# Antibody variants against a Rhizophagus irregularis HMG box protein

The target is an HMG box domain-containing protein from the fungus Rhizophagus irregularis, and the sequence used here may cover just one of its domains. The site is a mostly helical surface with an adjoining proline-rich loop.

Target sequence: MQEIIEANRRTLRENIDQNRLEFFPPPTLDPVITLDRLSYVNRRHPRNKSVTGFGILRYYVSLQGQIINCDEAVVGRVATEVWKSATAAEKRDYTNLSNQVKALIASQNRS

Starting antibody Fv: VH: QVQLVQSGAEVKKPGASVKVSCKAFGYTSTEYEIHWVRQAPGQGLEWVGWIIMSYPITNYAQKFQGRVTMTRDTSISTAYMELSRLRSDDTAVYYCARKTVVRTRFEIWGQGTMVTVSS VL: DIQMTQSPSSVSASVGDRVTIACRASESIREALNWYQQRPGKAPQLLIYAASKLASGVPSRFSGSGSGTDFTLTINSLQPEDFATYYCQQHLGNSITFGGGTKLEIK

Co-folded model of the target and the binder:
């Protein structure tokens, strides 16, 4: 059990590292598309305060984790590791995107 | 093993519409995009747009906004592109291509569908 | 939209030659650039992704380089099967755009 979890973590992490340019910048910089993808995964529109740059990265890590059948605990660990190792510029792409998504949610809520 | 198979060639009059299909075969999740790319005779590649198979989010090139509609039927693993108000300069081979949401590249292409628009 | 400019539009070369094809983006696309090969009468095929990474099954005589706005595809020791048209493609912007293509002809 523990050995399988660690093997899955290494496999997912190595896959992301070998394909880093597909995660940084995010697969899309369009906040409308991003909001739609986050809404579909959660089966509802995300709340303004729940949208973060890390949350968007974790979503994309989870898509890769699904391909290799990693559980959500492994996905969460790998996303945390990848985020901690990301440069300021890499993080800024995600946080800028998250801020644009938050603005979009806020404008929808005012109507 | 994974392949995309498109519907056959079409001949249309100006003003008509055309609907091209793209059926996916082999091991496939629904977490992928089907992109449509066209190529007029002797010309380069031109991106038309994409649709996600698992949920019908679309993104169209501005040139085609208002004339193109992309749909899908997940029960038969098929994506569709419909182009309306056809003009002679819409004459082209229309390709479908697949990528996953994370992957940034077109690894799998359909064989192409020739659409000819002539009076 | 991000414009992609390819040069030259065509090139004649002999088997064994080294060929270089250039692609320029109208604004920085970082490494978000792919190269495709299209043989006559066939669908395009992925050659290079992430500016420099070889797609599966692509011979090592192909290489890609660059980042930002200026990119190159290099074919070392040209082979007869390399007679094709080559396209660059960016995916950083909200829309995907292709370069105009470079037709490689056997001299």
């Amino acid at each position: 059990m523990q050995e399988i979890i660690e093997a899955n973590r290494r496999t997912l992490r190595e896959n992301i590292d070998q394909n880093r340019l597909e995660f940084f910048p995010p697969p899309t910089l369009d906040p409308v598309i991003t909001l739609d993808r986050l809404s579909y995964v959660n089966r509802r529109h995300p709340r303004n305060k729940s949208v973060t740059g890390f949350g968007i990265l974790r979503y994309y890590v989870s898509l890769q984790g699904q391909i290799i059948n990693c559980d959500e605990a492994v996905v969460g660990r790998v996303a945390t590791e990848v985020w901690k190792s990301a440069t300021a510029a890499e993080k800024r792409d995600y946080t800028n995107l998250s801020n644009q998504v938050k603005a979009l949610i806020a404008s929808q809520n005012r109507s | 093993q994974v392949q995309l198979v498109q519907s056959g060639a079409e001949v249309k009059k100006p003003g008509a519409s055309v609907k091209v299909s793209c059926k996916a075969f082999g091991y496939t999740s629904t977490e992928y995009e089907i992109h449509w790319v066209r190529q007029a005779p002797g010309q380069g590649l031109e991106w038309v747009g994409w649709i996600i198979m698992s949920y019908p989010i679309t993104n169209y090139a501005q040139k085609f906004q208002g004339r193109v509609t992309m749909t899908r039927d997940t029960s038969i693993s098929t994506a569709y592109m419909e182009l309306s108000r056809l003009r002679s300069d819409d004459t082209a081979v229309y390709y479908c291509a697949r990528k996953t949401v994370v992957r940034t590249r077109f690894e799998i292409w359909g064989q192409g569908t020739m659409v000819t628009v002539s009076s | 939209d991000i414009q992609m400019t390819q040069s030259p539009s065509s090139v004649s070369a002999s088997v064994g030659d080294r060929v270089t094809i250039a692609c320029r983006a109208s604004e920085s696309i970082r490494e978000a650039l792919n190269w495709y090969q299209q043989r006559p009468g066939k669908a395009p095929q992925l050659l290079i992704y992430a500016a420099s990474k070889l797609a599966s099954g692509v011979p090592s005589r192909f290489s890609g380089s660059g980042s930002g706005t200026d990119f190159t595809l290099t074919i070392n020791s040209l082979q007869p099967e390399d007679f094709a048209t080559y396209y660059c493609q960016q995916h950083l912007g909200n829309s995907i755009t292709f370069g105009g293509g470079t037709k490689l002809e056997i001299k």

Antibody residues carry H: for the heavy chain or L: for the light chain and are numbered sequentially along each chain. Target residues have no prefix. Every structure and outcome here reflects a computational prediction of the interface, with nothing measured in a lab.

At the start, CDR-H1 and CDR-H2 face the helix bearing Ile33, Arg37 and Tyr40. CDR-H3 reaches Glu22, Phe23, Tyr60 and Leu63, while the light chain lies mainly along the stretch from Gln18 to Asp30. Each candidate is made from and compared with the working design, meaning the best so far.

## 1. H:p.Arg103Leu and H:p.Arg105Phe

Replacing both CDR-H3 arginines with hydrophobic residues is strongly disfavored by the calculation. Each arginine forms a salt bridge with Glu22, and the candidate has no reliable pose. Leaving that carboxylate without positive partners is a likely cost, though the effects of the edits cannot be separated.

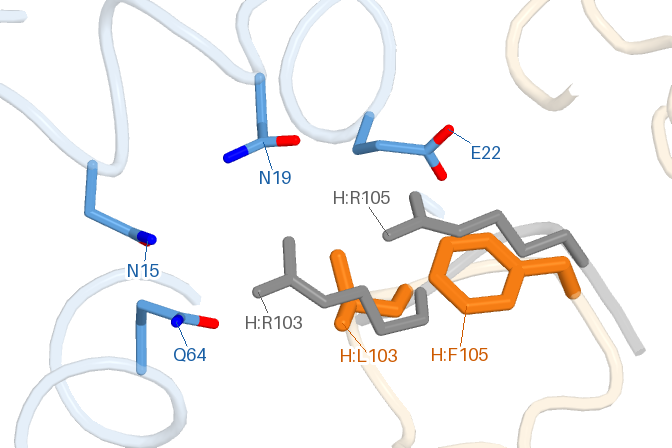
H:p.Arg103Leu and H:p.Arg105Phe are shown with old side chains in gray, new ones in orange, and target Asn15, Asn19, Glu22 and Gln64 in blue. Here and below, any dashes link polar atoms that lie close in one sampled model; the text counts only contacts that most of the models share.

## 2. H:p.Tyr55Thr and L:p.Arg30Leu

With threonine in CDR-H2 and leucine in CDR-L1, predicted affinity is lower. H:Tyr55 lies against Arg37 and Tyr40 and hydrogen-bonds to Tyr59, while L:Arg30 rests on Pro25 and pairs with Asp93. The new contacts are uncertain, and the loss could come from the missing ring, the missing charge or both.

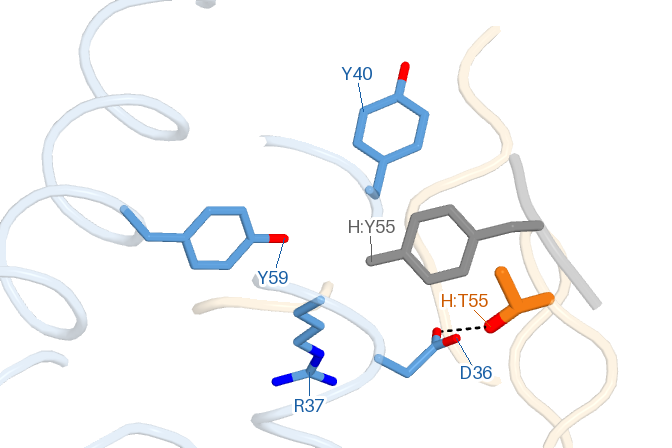
H:p.Tyr55Thr is shown with Asp36, Arg37, Tyr40 and Tyr59.

## 3. H:p.Ser54Arg and L:p.Asn94Tyr

Arginine in CDR-H2 together with tyrosine in CDR-L3 scores below the working design. H:Ser54 has no consistent target partner, whereas L:Asn94 sits against Desp30's loop position. Either larger residue might crowd the interface, but the candidate cannot be placed well enough to tell.

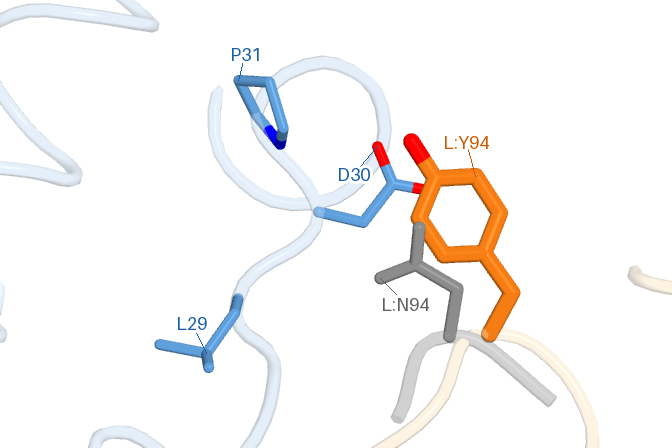
L:p.Asn94Tyr appears beside Leu29, Asp30 and Pro31.

## 4. L:p.Leu92Val

When this CDR-L3 leucine becomes valine, predicted affinity falls sharply. L:Leu92 makes nonpolar contact with Pro25 and Leu29 in the target loop. No dependable pose emerges for valine, which is shorter and branches nearer the backbone, so it may fail to reach that surface.

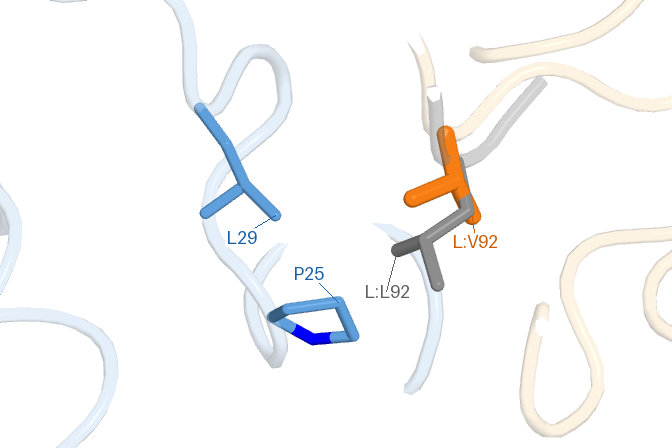
L:p.Leu92Val is drawn with Pro25 and Leu29.

## 5. H:p.Glu33Gln

Glutamine in place of this CDR-H1 glutamate scores far below the working design. H:Glu33 forms a salt bridge with Arg37, and the candidate's placement is unresolved. Because glutamine keeps nearly the same shape, the result points to a need for the negative charge.

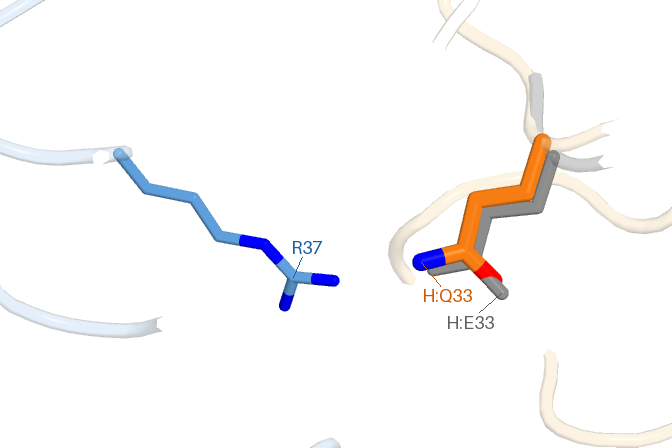
H:p.Glu33Gln is shown next to Arg37.

## 6. H:p.Thr104Pro

The calculation strongly disfavors proline at this CDR-H3 position. H:Thr104 sits against Glu22 and hydrogen-bonds to it through both backbone and side chain. Proline lacks a backbone NH and a hydroxyl, and it restricts the loop's shape. Any of these could matter, but there is no trustworthy pose to check.

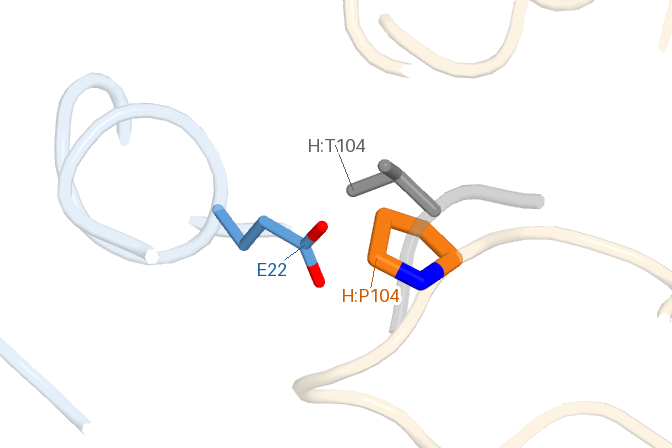
H:p.Thr104Pro is shown with Glu22.

## 7. H:p.Glu33Gln and L:p.Lys53Asn

Pairing the CDR-H1 glutamine with asparagine in CDR-L2 makes predicted affinity much lower. The original residues provide a salt bridge to Arg37 and a hydrogen bond to the Gln18 backbone, respectively, and their replacements cannot be placed with confidence. The glutamine alone is very costly in candidate 5, so this says little about L:Lys53.

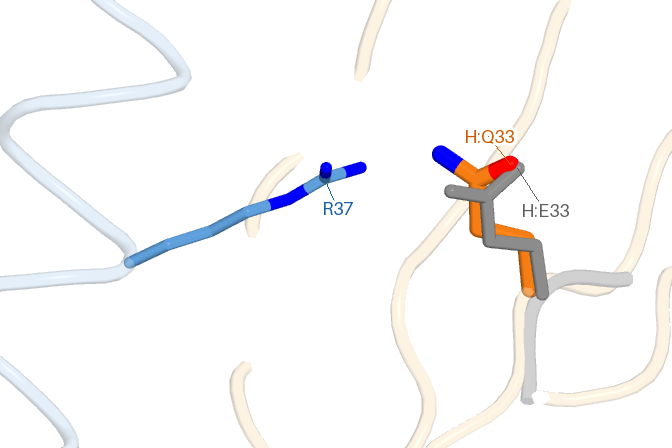
H:p.Glu33Gln is shown near Arg37, with the variant laid onto the earlier design's pose.

## 8. L:p.Tyr49His

Changing this framework tyrosine to histidine leaves predicted affinity about level. The tyrosine only grazes Asn19, and the histidine only grazes Glu22. Trading one marginal contact for another appears to matter little, and the starting Fv remains the working design.

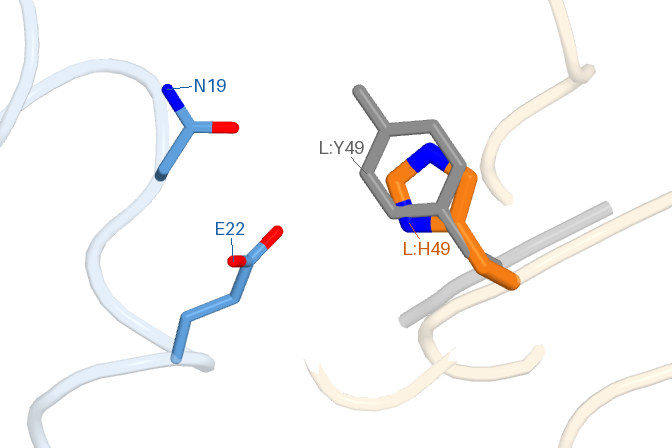
L:p.Tyr49His appears with Asn19 and Glu22.

## 9. H:p.Ser54Trp

Tryptophan at this CDR-H2 position is disfavored by the calculation. The serine has no lasting target contact to lose and the new pose is uncertain, so contacts do not explain the result. Poor tolerance of bulk would fit both this candidate and candidate 3.

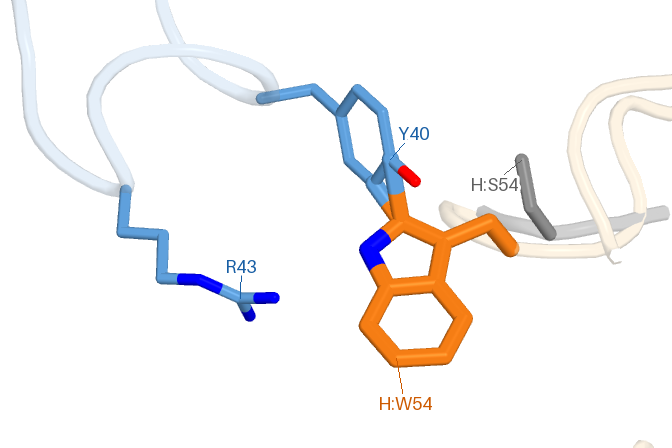
H:p.Ser54Trp is drawn with Tyr40 and Arg43.

## 10. H:p.Ile52Asp

When this CDR-H2 isoleucine becomes aspartate, predicted affinity rises sharply. The isoleucine merely brushes Arg37, whereas the aspartate forms a salt bridge with it. Arginine's broad guanidinium group can engage several carboxylates, so H:Asp52 probably complements H:Glu33. This candidate becomes the working design.

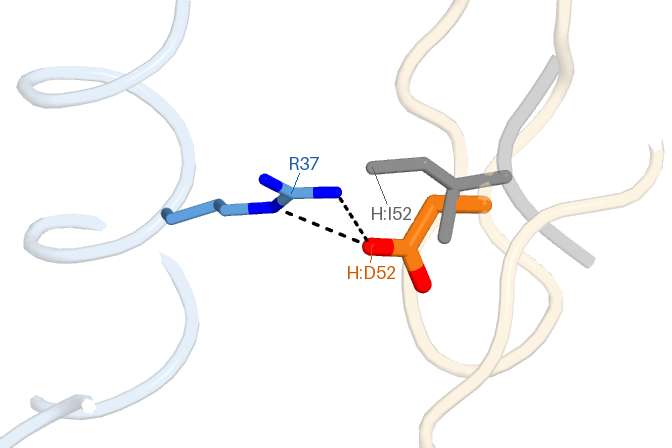
H:p.Ile52Asp is shown next to Arg37.

## 11. H:p.Thr104Arg and L:p.Arg30Lys

Arginine in CDR-H3 together with lysine in CDR-L1 scores above the working design. Where H:Thr104 hydrogen-bonds to Glu22, H:Arg104 lies against Leu21 and hydrogen-bonds to the backbone of Leu21, Pro25 and Pro26. L:Lys30 keeps only glancing contacts in place of the Pro25 packing and Asp93 salt bridge.

Elsewhere, H:Thr30 gains a hydrogen bond to the Leu63 backbone, H:Glu31 bonds to Tyr59, and H:Ile57 meets Ile33. The light chain loses some packing against Leu21 and Leu29. A long hydrogen-bond donor plausibly suits the target's backbone carbonyls, but neither edit is tested alone. Both are carried forward.

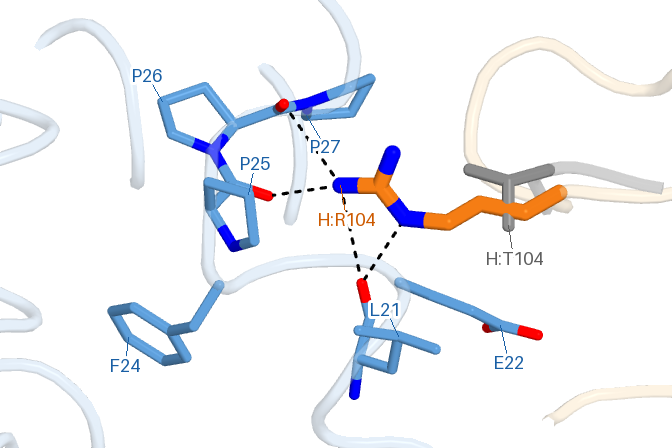
H:p.Thr104Arg appears with Leu21, Glu22, Phe24, Pro25, Pro26 and Pro27.

## 12. L:p.Leu92Lys

With lysine replacing the CDR-L3 leucine, predicted affinity is much lower. The leucine rests on Pro25, while the lysine finds no stable partner, and other residues lose packing against Leu21 and Ile33. Taken with the valine result, this suggests that the position needs both reach and nonpolar character.

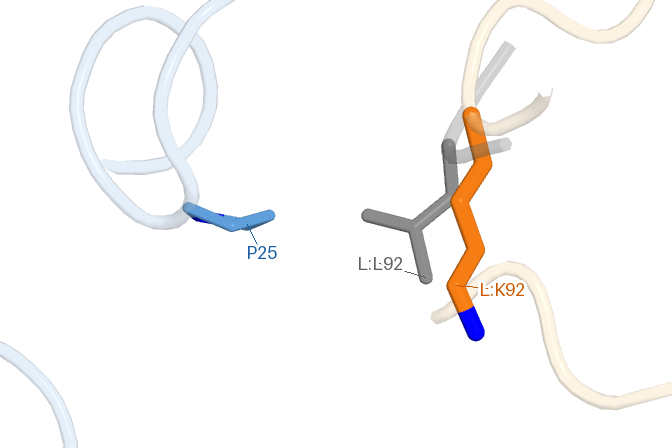
L:p.Leu92Lys is shown beside Pro25.

## 13. H:p.Glu31Trp

Predicted affinity falls when this CDR-H1 glutamate becomes tryptophan. A hydrogen bond to Tyr59 gives way to packing against Leu63 and Gln66 and a hydrogen bond to Gln66. The light chain gains contacts with Asp93 and Asp30, but H:Thr30 loses its bond to the Leu63 backbone, L:Lys53 its bond to Asn19, and L:Ala32 its contact with Leu21. The added contacts apparently do not repay those displaced.

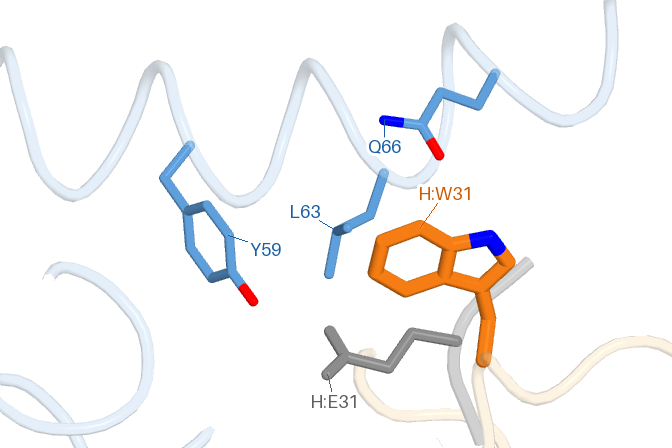
H:p.Glu31Trp is drawn with Tyr59, Leu63 and Gln66.

## 14. H:p.Glu33Asp

Shortening this glutamate to aspartate is strongly disfavored by the calculation. The salt bridge with Arg37 survives, and L:Asn94 gains a bond to the Asp30 backbone. However, H:Thr30 and H:Glu31 lose their hydrogen bonds to Leu63 and Tyr59, and H:Tyr55 loses contact with Val41. The shorter acid may reach Arg37 only by shifting its neighbors, which suggests that length matters as well as charge.

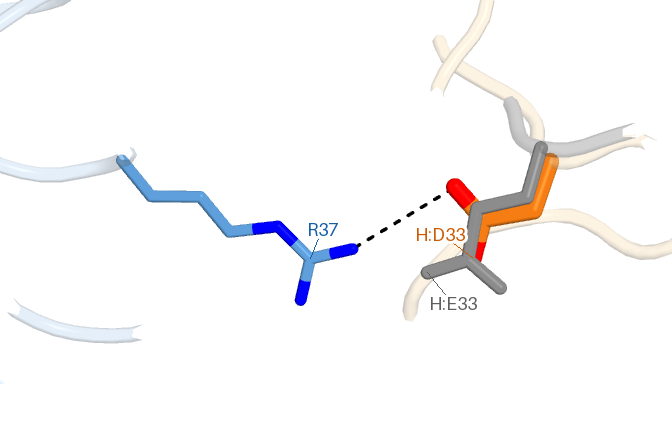
H:p.Glu33Asp is shown with Arg37.

## 15. H:p.Ser29Asp

Aspartate in place of this CDR-H1 serine scores about even with the working design. The serine skims Gln66 and Ile67, and the aspartate sits more firmly against Ile67. A carboxylate probably gains little from a nonpolar neighbor, and the edit is not kept.

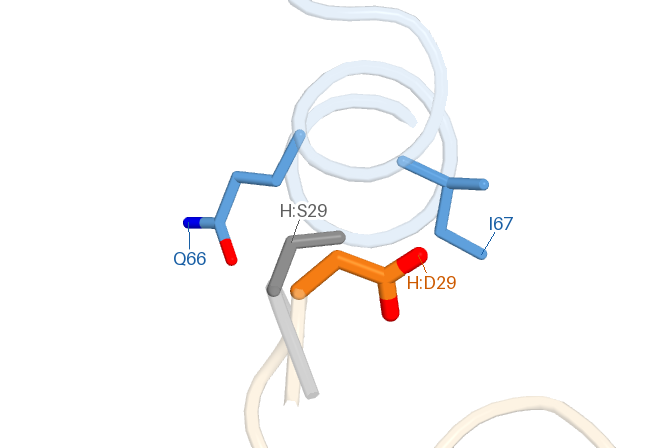
H:p.Ser29Asp appears beside Gln66 and Ile67.

## 16. H:p.Thr100Leu

The calculation favors leucine over threonine at this CDR-H3 position. The threonine has no regular target contact, and the leucine only just reaches Ile67. Elsewhere, L:Lys30 gains a salt bridge with Asp93 and L:Asn94 settles against Asp30, while some Leu21 packing and the L:Lys53 bond to Asn19 disappear. So faint a direct contact hardly explains the gain, which may come from a change in loop shape or seating. The edit joins the working design.

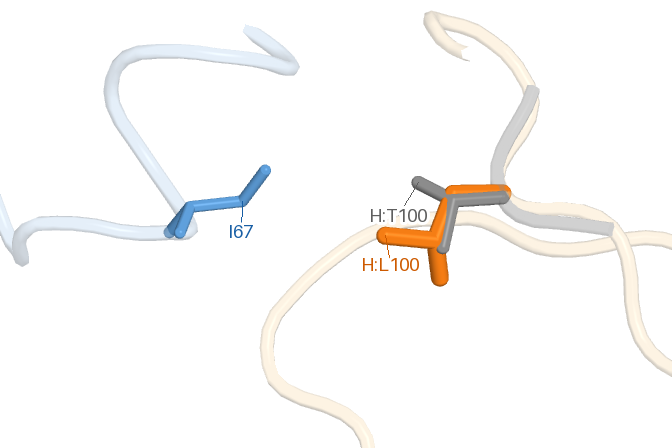
H:p.Thr100Leu is shown near Ile67.

## 17. H:p.Tyr55Met and H:p.Arg104Phe

With methionine in CDR-H2 and phenylalanine in CDR-H3, predicted affinity falls steeply. H:Tyr55 lies against Tyr40, whereas H:Met55 lies against Arg37. H:Phe104 contacts Glu22 and Pro27 and bonds to Glu22 through its own backbone, but its ring cannot replace the arginine's hydrogen bonds to Leu21, Pro25 and Pro26. H:Thr30 also loses its contacts with Leu63, Gln66 and Ile67. Either edit could be responsible, and neither is kept.

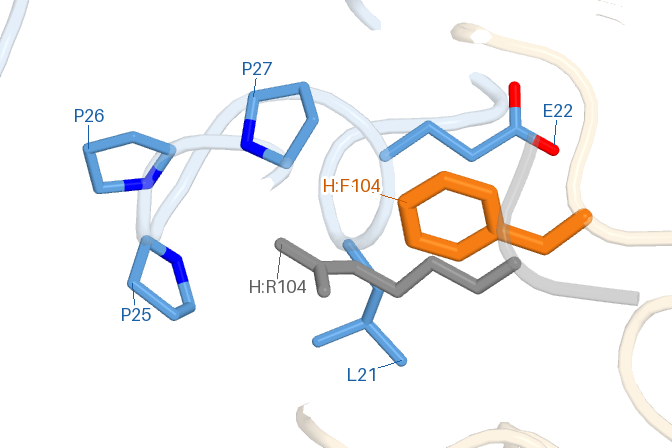
H:p.Arg104Phe is drawn with Leu21, Glu22, Pro25, Pro26 and Pro27.

## The final design

Candidate 16 is the best overall, carrying H:p.Ile52Asp, H:p.Thr100Leu, H:p.Thr104Arg and L:p.Arg30Lys. It scores far above the starting Fv, and its interface is predicted with confidence.

Final sequence: VH: QVQLVQSGAEVKKPGASVKVSCKAFGYTSTEYEIHWVRQAPGQGLEWVGWIDMSYPITNYAQKFQGRVTMTRDTSISTAYMELSRLRSDDTAVYYCARKLVVRRRFEIWGQGTMVTVSS VL: DIQMTQSPSSVSASVGDRVTIACRASESIKEALNWYQQRPGKAPQLLIYAASKLASGVPSRFSGSGSGTDFTLTINSLQPEDFATYYCQQHLGNSITFGGGTKLEIK

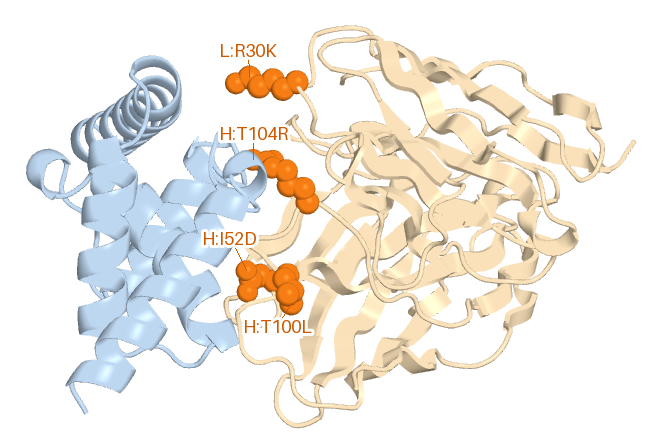
The whole final complex is shown with the target in pale blue, the antibody in pale orange, and side chains that differ from the start as orange spheres.

## What this target wants from a binder

The predictions favor acidic side chains around Arg37, specifically H:Glu33 and H:Asp52. Near Glu22 and the proline-rich loop, they favor a basic CDR-H3. In the final model, H:Arg105 pairs with Glu22, H:Arg104 donates hydrogen bonds to the target backbone, and H:Arg103 bonds to Gln64. Support for these arginines comes only from paired edits, as does support for H:Tyr55 against Tyr40 and for a basic residue such as L:Lys30 near Asp93.

Among nonpolar residues, the predictions favor L:Leu92 against Pro25 and H:Leu100, whose benefit may be indirect. H:Val101 and H:Val102 cover the patch around Tyr60 and Leu63, and H:Trp50 covers Ile33, although no candidate tests them.

The predictions disfavor neutralizing or shortening H:Glu33, shortening or charging L:Leu92, placing proline at heavy-chain position 104, and replacing H:Glu31 or H:Ser54 with tryptophan. Even conservative edits can carry a large predicted cost here, so the favored side chains match their target partners in both chemistry and reach.